The binder covers a surface of a TlpA family protein disulfide reductase from an Acidobacteriota bacterium, where an exposed tryptophan lies beside a partly hydrophobic helix and loops rich in aspartate. Nothing here has been tested at the bench: structures and effects on binding are all model predictions.

Target sequence: MGAALRLLLFLGATLALGAQNATPPPIDLQRIHFGQWKRELASLKGRIVVVDVWATWCAPCLERFPHVVTLYNQYKDRGVTFVSLCVDDREDPQAVEQARQFLRRQKAAFRNYLMDENITQAFEKLDLLGIPAVFIYDRSGRLRHNFNGDDPNHQFTQKQVEEALARLVADQDQ

Starting binder, a 64-residue minibinder: KETKRERKKRILKARLERFDEAFATGNFSFSFPDFNIGYGDSPSARKHFRKMYEYYKRQLKKLE

Modelled complex:
């Protein structure tokens, strides 16, 4: 009686473990309204948050994106959360699919959102005139860096982003 | 020293000048912080640039 029952429980546990190793979730691009984004950002207090604002039509965004993924892999275990906010037209299914496939090719295994506003509403709500843009929030949720494409004559560099993040992490790991 | 408002006005004027040049010449391939959508003149590219042009005009008007 007891041996047969214990054998059945053992087999059941083995099957459950196998199912848990099946797949990680695919890299995807989820719609988010600005209000939901604000709540998401607030829920990330306690972590440094790096937000990359991009689109498939933004050549400098695409050129920089591999460096964002490199930083993600470097900092993901050091209390830093990476988020991308895509401002492609959510009503353009070809652009959305191109954005999704780009994120998969880049192995952007972090939080990727498509803004569910038209581009000018998204820019106004994000207080942007141009992309690429990178926002860096500290662990208390304070905006520490706003690198943006607003001034066409004075654009930020990837080195500035890397140095700013390194300094912030060093200050907050002490 | 340039105030935050003066800086934003200067930036908006600089962006509007680039769009005026693009519409006048038909060259929408100016790159930064611009759009790499259809280097060449297309109805889709012009619609997108006009939308952003109107946005910058509205933002500048708020500061005047």
């Amino acid at each position: 009686m007891g041996a047969a029952l214990r054998l059945l429980l053992f087999l059941g546990a083995t099957l459950a473990l196998g199912a848990q190793n099946a797949t990680p979730p695919p890299i995807d691009l989820q719609r988010i309204h600005f209000g939901q984004w604000k709540r998401e950002l607030a829920s990330l207090k306690g972590r440094i948050v790096v937000v990359d604002v991009w689109a498939t039509w933004c050549a400098p965004c695409l050129e920089r994106f591999p460096h964002v993924v490199t930083l993600y892999n470097q900092y993901k275990d050091r209390g830093v959360t990476f988020v991308s906010l895509c401002v492609d037209d959510r009503e353009d299914p070809q652009a959305v699919e191109q954005a999704r496939q780009f994120l998969r090719r880049q192995k952007a295994a972090f939080r990727n959102y498509l803004m569910d506003e038209n581009i000018t509403q998204a820019f106004e709500k994000l207080d942007l005139l141009g992309i690429p843009a990178v926002f860096i929030y500290d662990r208390s949720g304070r905006l520490r860096h706003n690198f943006n494409g607003d001034d066409p004559n004075h654009q930020f560099t990837q080195k500035q982003v890397e140095e700013a993040l390194a300094r912030l992490v060093a200050d907050q790991d002490q | 020293k340039e105030t935050k408002r003066e800086r934003k006005k200067r930036i908006l004027k600089a962006r509007l000048e680039r769009f005026d040049e693009a519409f006048a010449t038909g060259n929408f391939s100016f790159s930064f912080p611009d759009f790499n959508i259809g280097y060449g003149d297309s109805p889709s590219a012009r619609k997108h640039f006009r939308k952003m042009y109107e946005y910058y005009k509205r933002q500048l008007k708020k500061l005047e």

The binder's first helix lies against target Leu129 and the loop from Gly149 to Asn153. Its connecting loop reaches target Trp57, and its second helix runs from there across Ile119, Thr120, Phe123 and Glu124. Every substitution below is in the binder.

## Trial 1: His48Val and Arg58Tyr

With His48Val and Arg58Tyr in the second helix, the modelled interface improves. Valine packs against target Trp57, as histidine did, while offering a wholly nonpolar surface. Arg58 only grazed target Thr120, whereas Tyr58 hydrogen-bonds to target Glu124. Either change could account for the gain, and both carry forward in the running best.

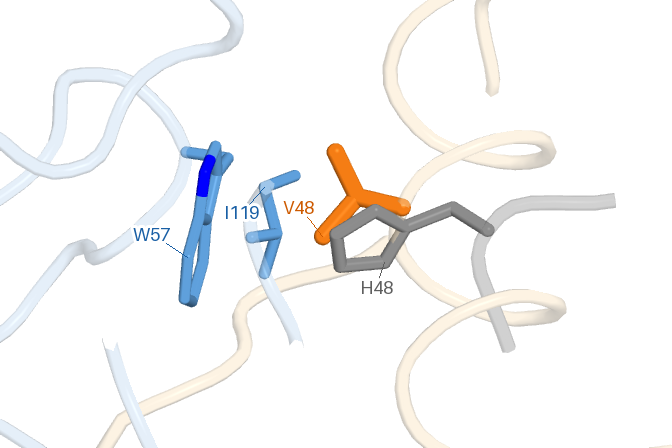
His48Val beside target Trp57 and Ile119, with the old side chain gray, the new one orange and target residues blue. These views use one predicted model apiece and draw its polar contacts as dashes; some don't hold up in repeat predictions, and the text doesn't count them.

## Trial 2: Ala14Leu and Lys51Leu

The design bearing Ala14Leu and Lys51Leu is expected to be a stronger binder. In the first helix, leucine packs on target Pro152, which alanine hardly reached. In the second, Leu51 brushes target Ile119 and Thr120, as marginal a contact as lysine's. Binder Ile11 also gains packing on target Leu129. Added nonpolar contact may help, and both leucines join the running best.

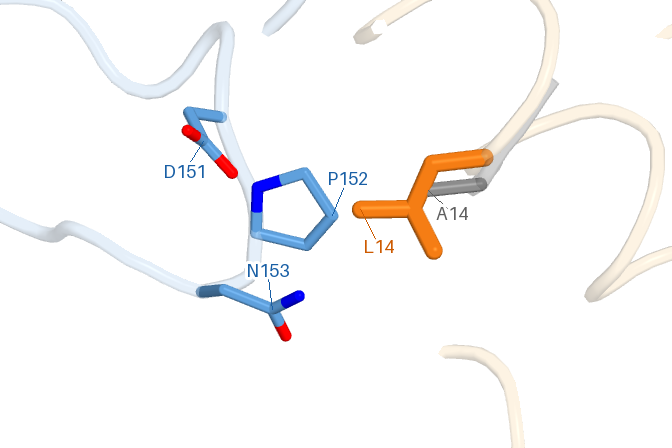
Ala14Leu with target Asp151, Pro152 and Asn153.

## Trial 3: Asp34Gly and Tyr55Phe

Asp34Gly and Tyr55Phe make the modelled interface deteriorate. Gly34, in the loop, gains a backbone hydrogen bond to target Ile131. Phe55 keeps the second-helix tyrosine's packing but, lacking a hydroxyl, loses its hydrogen bonds to the backbone of target Glu124 and Leu128. Binder Tyr58 also releases Glu124. The hydroxyl probably matters, though a more flexible loop could contribute.

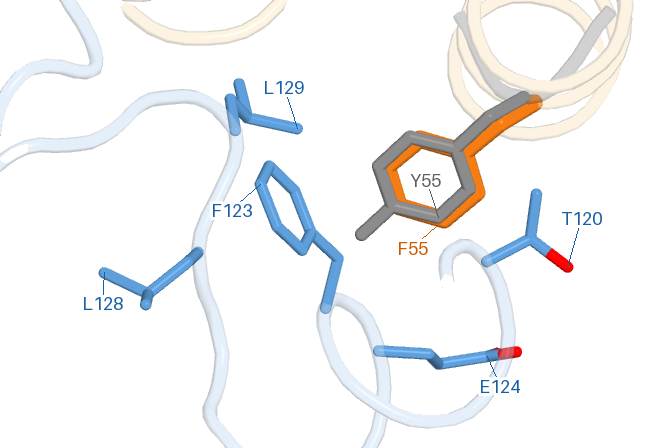
Tyr55Phe among target Thr120, Phe123, Glu124, Leu128 and Leu129.

## Trial 4: Arg10Glu and Met52Glu

A much weaker binder is expected from Arg10Glu with Met52Glu. The first removes a salt bridge to target Asp151. The second puts a carboxylate against target Phe123, where methionine supplied nonpolar packing. The binder shifts, and its Lys8 and Ile11 leave target Leu129. Burying a charge is a likely cost, perhaps compounded by repulsion near Asp151.

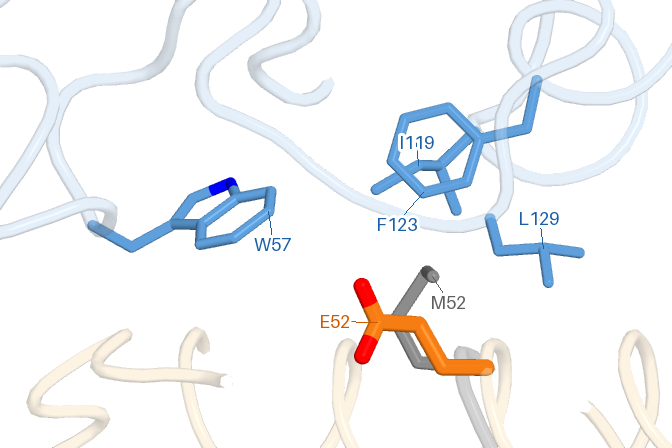
Met52Glu with target Trp57, Ile119, Phe123 and Leu129.

## Trial 5: Lys47Arg and Val48His

Under Lys47Arg and Val48His, the modelled interface deteriorates. Arginine preserves lysine's salt bridge to target Asp89, and the restored histidine packs on target Ile119 as well as Trp57. The contacts do not explain the decline, although it agrees with trial 1 in suggesting that valine suits this nonpolar spot.

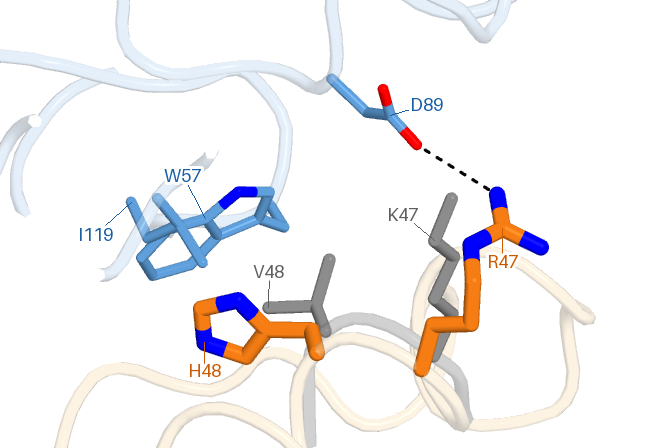
Val48His and Lys47Arg with target Trp57, Asp89 and Ile119.

## Trial 6: Phe35Gly and Ser44Arg

Phe35Gly and Ser44Arg leave predicted binding about the same, so the running best stands. Glycine gives up the loop's aromatic contact with target Trp57. Arg44 trades serine's hydrogen bond to target Asp92 for bonds to Thr56 and Gln98 and packing on Ala95. Binder Tyr58 loses its bond to target Glu124. Gains and losses may cancel.

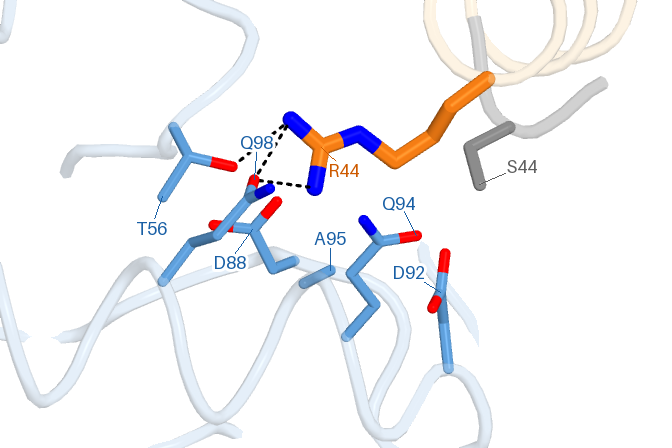
Ser44Arg with target Thr56, Asp92, Ala95 and Gln98.

## Trial 7: Asn36Ile and Gly40Asp

The modelled interface is essentially unchanged by Asn36Ile and Gly40Asp. Like asparagine, Ile36 only skims target Trp57, and position 40 makes no lasting contact with either side chain. Binder Ile37 gains packing on target Ala59. Both substituted loop positions appear peripheral.

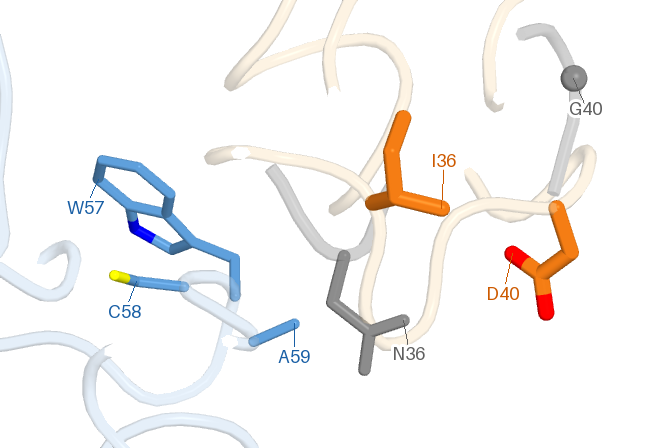
Asn36Ile and Gly40Asp with target Trp57, Cys58 and Ala59.

## Trial 8: Arg15Ile and Phe35Val

Combining Arg15Ile with Phe35Val is expected to give a weaker binder. Isoleucine still packs on target Pro152 but cannot reproduce arginine's hydrogen bonds to the backbone of Gly149 and Asp150. Val35 scarcely reaches target Trp57. Since glycine at 35 was tolerated in trial 6, losing the first helix's Arg15 is the likelier cause.

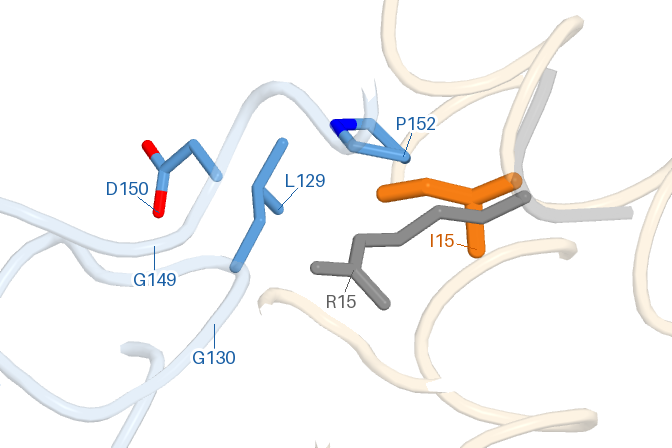
Arg15Ile with target Gly149, Asp150 and Pro152.

## Trial 9: Arg18Lys and Tyr56Arg

The modelled interface deteriorates sharply with Arg18Lys and Tyr56Arg. Lys18 loses the hydrogen bond to target Asn153 and most contact with Pro152. In the second helix, Arg56 keeps tyrosine's hydrogen bond to the backbone of target Leu129 but no longer packs on that residue. A charged side chain may be a poor replacement for a ring covering leucine.

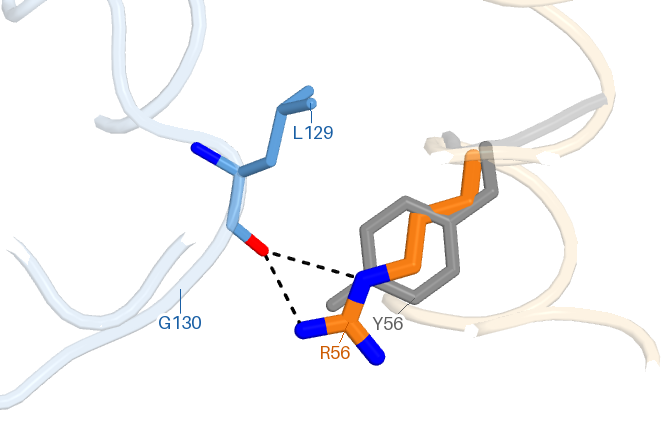
Tyr56Arg beside target Leu129 and Gly130.

## Trial 10: Arg10Tyr and Leu14Asp

Arg10Tyr with Leu14Asp is expected to bind about as well as the running best. Tyr10 abandons the salt bridge to target Asp151, but binder Arg7 forms one instead, possibly compensating. Asp14 only grazes target Pro152, so the leucine's packing there seems dispensable.

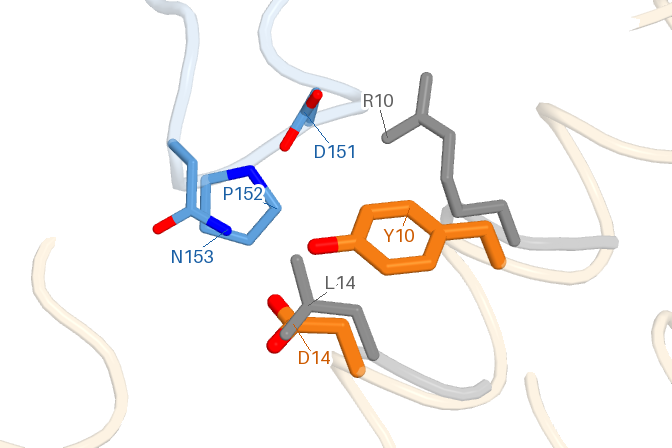
Leu14Asp and Arg10Tyr with target Asp151, Pro152 and Asn153.

## Trial 11: Leu12Lys and Tyr58Lys

Leu12Lys and Tyr58Lys yield what is expected to be a far weaker binder. Lys12 still packs on target Leu129 but brings a charge to that nonpolar side chain. Lys58, despite its complementary charge, hardly contacts target Glu124, and binder Tyr55 loses its bond to the Glu124 backbone. Both changes may disturb this central patch.

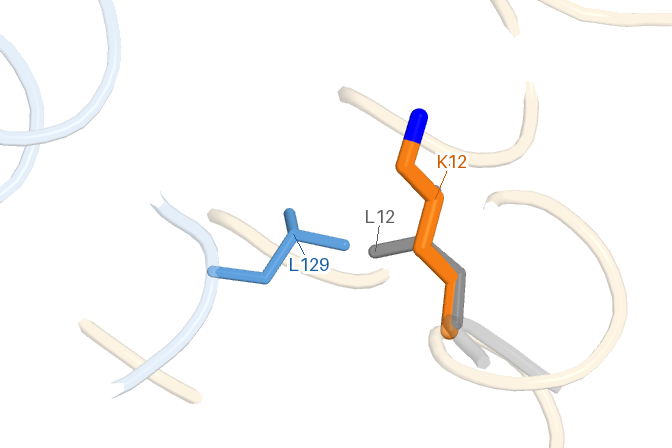
Leu12Lys against target Leu129.

## Trial 12: Asn36Pro and Met52Phe

Asn36Pro and Met52Phe make no appreciable difference to the modelled interface. Proline packs on target Trp57, which asparagine only brushed, and Phe52 extends methionine's contact with target Phe123 to Trp57 and Ile119. Position 52 apparently accepts a larger hydrophobic group, though the added contact brings no evident gain.

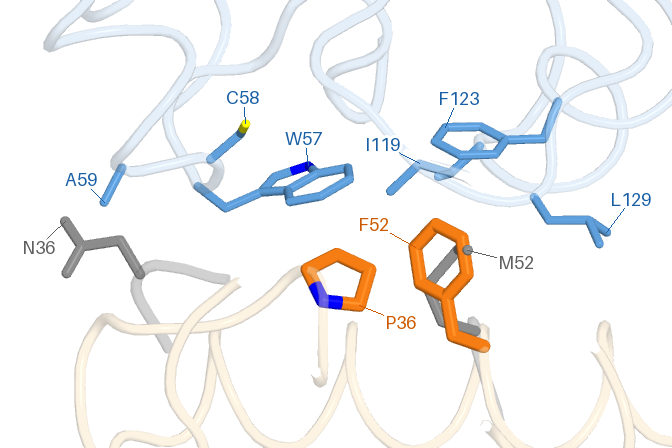
Met52Phe and Asn36Pro with target Trp57, Ile119 and Phe123.

## Trial 13: Ile11Leu and Tyr55Glu

After Ile11Leu and Tyr55Glu, the modelled interface deteriorates severely. Leu11 retains isoleucine's contacts with target Leu129, Asp150 and Asp151. Glu55 keeps only target Thr120, losing the backbone hydrogen bonds and the packing on Phe123, Glu124 and Leu129, and the binder shifts. Replacing the ring with an acid near Glu124 is the probable cause.

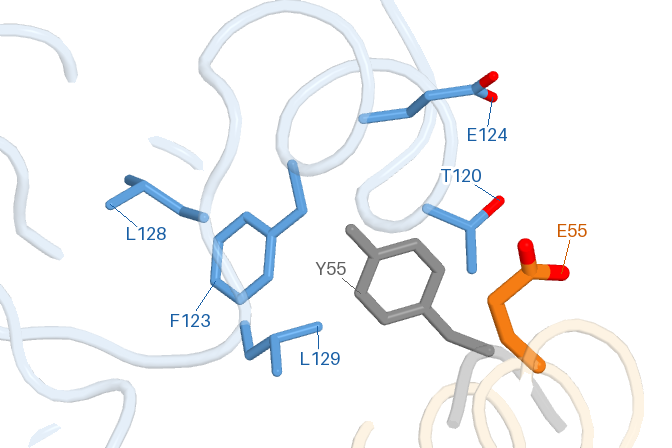
Tyr55Glu among target Thr120, Phe123, Glu124, Leu128 and Leu129.

## Trial 14: Leu12Ala and Arg18Asn

Predicted binding holds roughly steady with Leu12Ala and Arg18Asn. Alanine largely withdraws from target Leu129, and asparagine loses the bond to target Asn153 and most packing on Pro152. Binder Gln59 now packs on Leu129 and binder Lys4 pairs with target Asp127, which may offset the losses. This tolerance points toward Tyr56Arg as the main problem in trial 9.

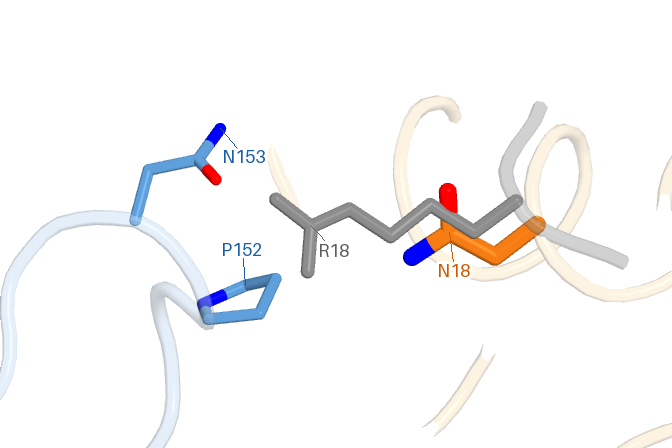
Arg18Asn with target Pro152 and Asn153.

## Trial 15: Arg18Ala and Tyr55Val

The Arg18Ala and Tyr55Val variant is expected to be a weaker binder. Ala18 makes no stable contact. Val55 packs on target Ile119, Thr120 and Phe123, but loses Leu129 and the backbone bonds to Glu124 and Leu128. A short hydrophobic side chain seems to do only part of tyrosine's job.

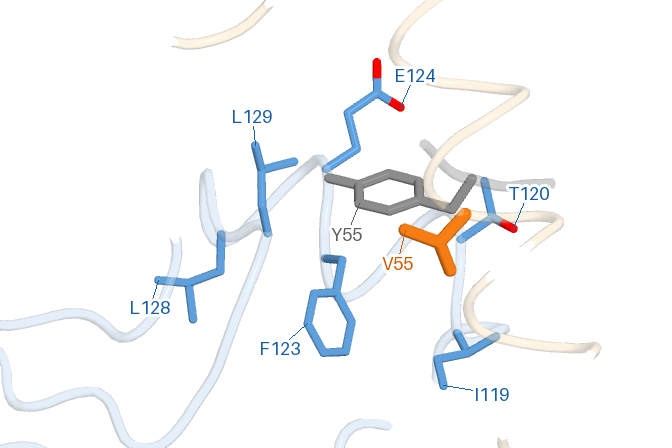
Tyr55Val with target Ile119, Thr120, Phe123, Glu124, Leu128 and Leu129.

## Trial 16: Arg18Ile and Phe35Ile

With Arg18Ile and Phe35Ile, the modelled interface stays comparable to the running best. Ile35 takes over the packing on target Trp57, while Ile18 loses target Pro152 and Asn153. Binder Tyr58 also lets go of target Glu124. As in trials 14 and 6, neither Arg18 nor that tyrosine bond appears essential.

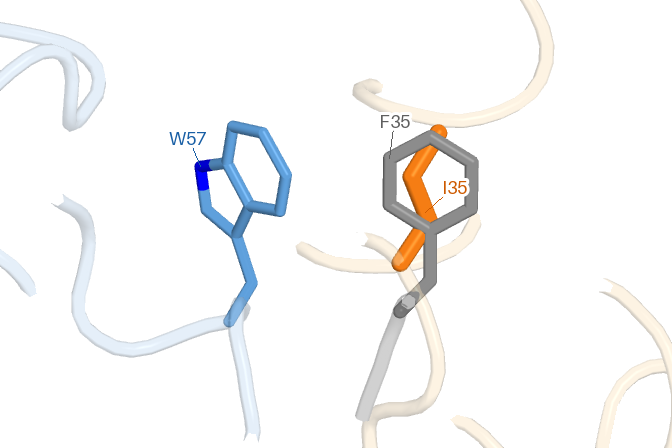
Phe35Ile beside target Trp57.

## Trial 17: Leu12Met and Tyr58Asn

A weaker binder is expected when Leu12Met accompanies Tyr58Asn. Methionine maintains packing on target Leu129, but the short Asn58 has no steady contact. As in trial 11, binder Tyr55 loses its bond to the backbone of target Glu124, suggesting that the Tyr58 ring helps position its neighbour.

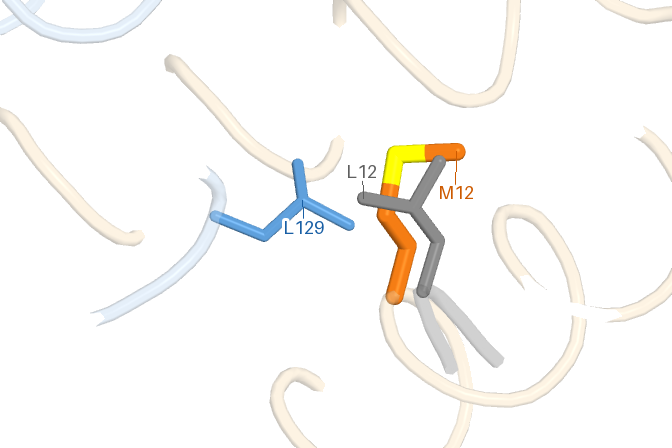
Leu12Met against target Leu129.

## Trial 18: Ser44Gln and Val48Ser

Ser44Gln and Val48Ser cause the modelled interface to deteriorate. Glutamine loses serine's hydrogen bond to target Asp92. Ser48 still contacts target Trp57, but with a smaller, polar side chain. Together with the histidine result, this suggests a nonpolar preference at 48, although Gln44 may share responsibility.

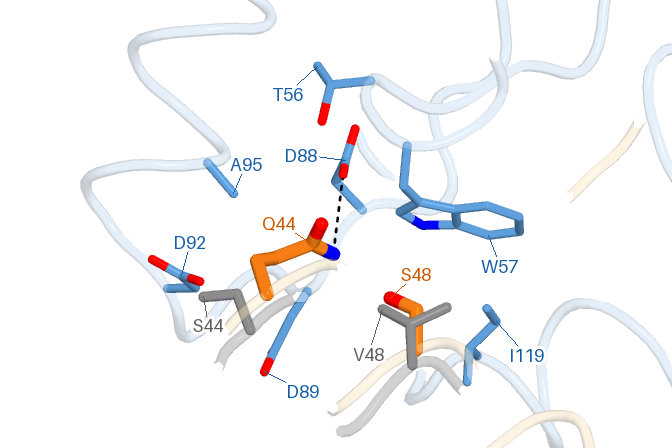
Ser44Gln and Val48Ser with target Trp57, Asp92 and Ile119.

## The resulting design

The best design overall comes from trial 2 and carries Ala14Leu, His48Val, Lys51Leu and Arg58Tyr. It is expected to be a stronger binder than the starting design, and its interface is predicted with confidence.

Final binder: KETKRERKKRILKLRLERFDEAFATGNFSFSFPDFNIGYGDSPSARKVFRLMYEYYKYQLKKLE

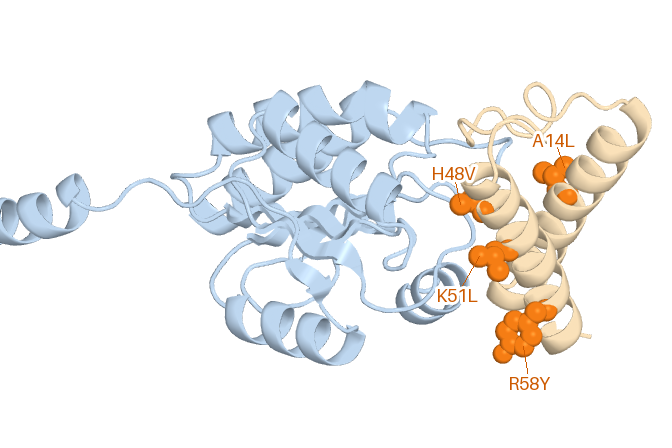
The final complex, with the target pale blue, the binder pale orange and side chains that differ from the start as orange spheres.

## What the target asks of a binder

Because substitutions came in pairs, individual preferences remain inferences. The predictions favor an interface built on the binder's second helix. Tyr55 is best supported, with its ring on target Phe123 and Leu129 and its hydroxyl on the target backbone. Around it they favor Tyr56 on Leu129, Tyr58 near Glu124, methionine or phenylalanine at 52 on Phe123, and valine at 48 on Trp57. In the first helix they favor Arg15 for the backbone of target Gly149 and Asp150, nonpolar residues at 11 and 12, and an arginine within reach of Asp151.

Binder positions 14, 18, 35, 36 and 40 look more tolerant. The predictions argue against replacing any of the three tyrosines, placing polar residues at 48, or bringing charges onto the hydrophobic patch at 12, 52, 55 or 56.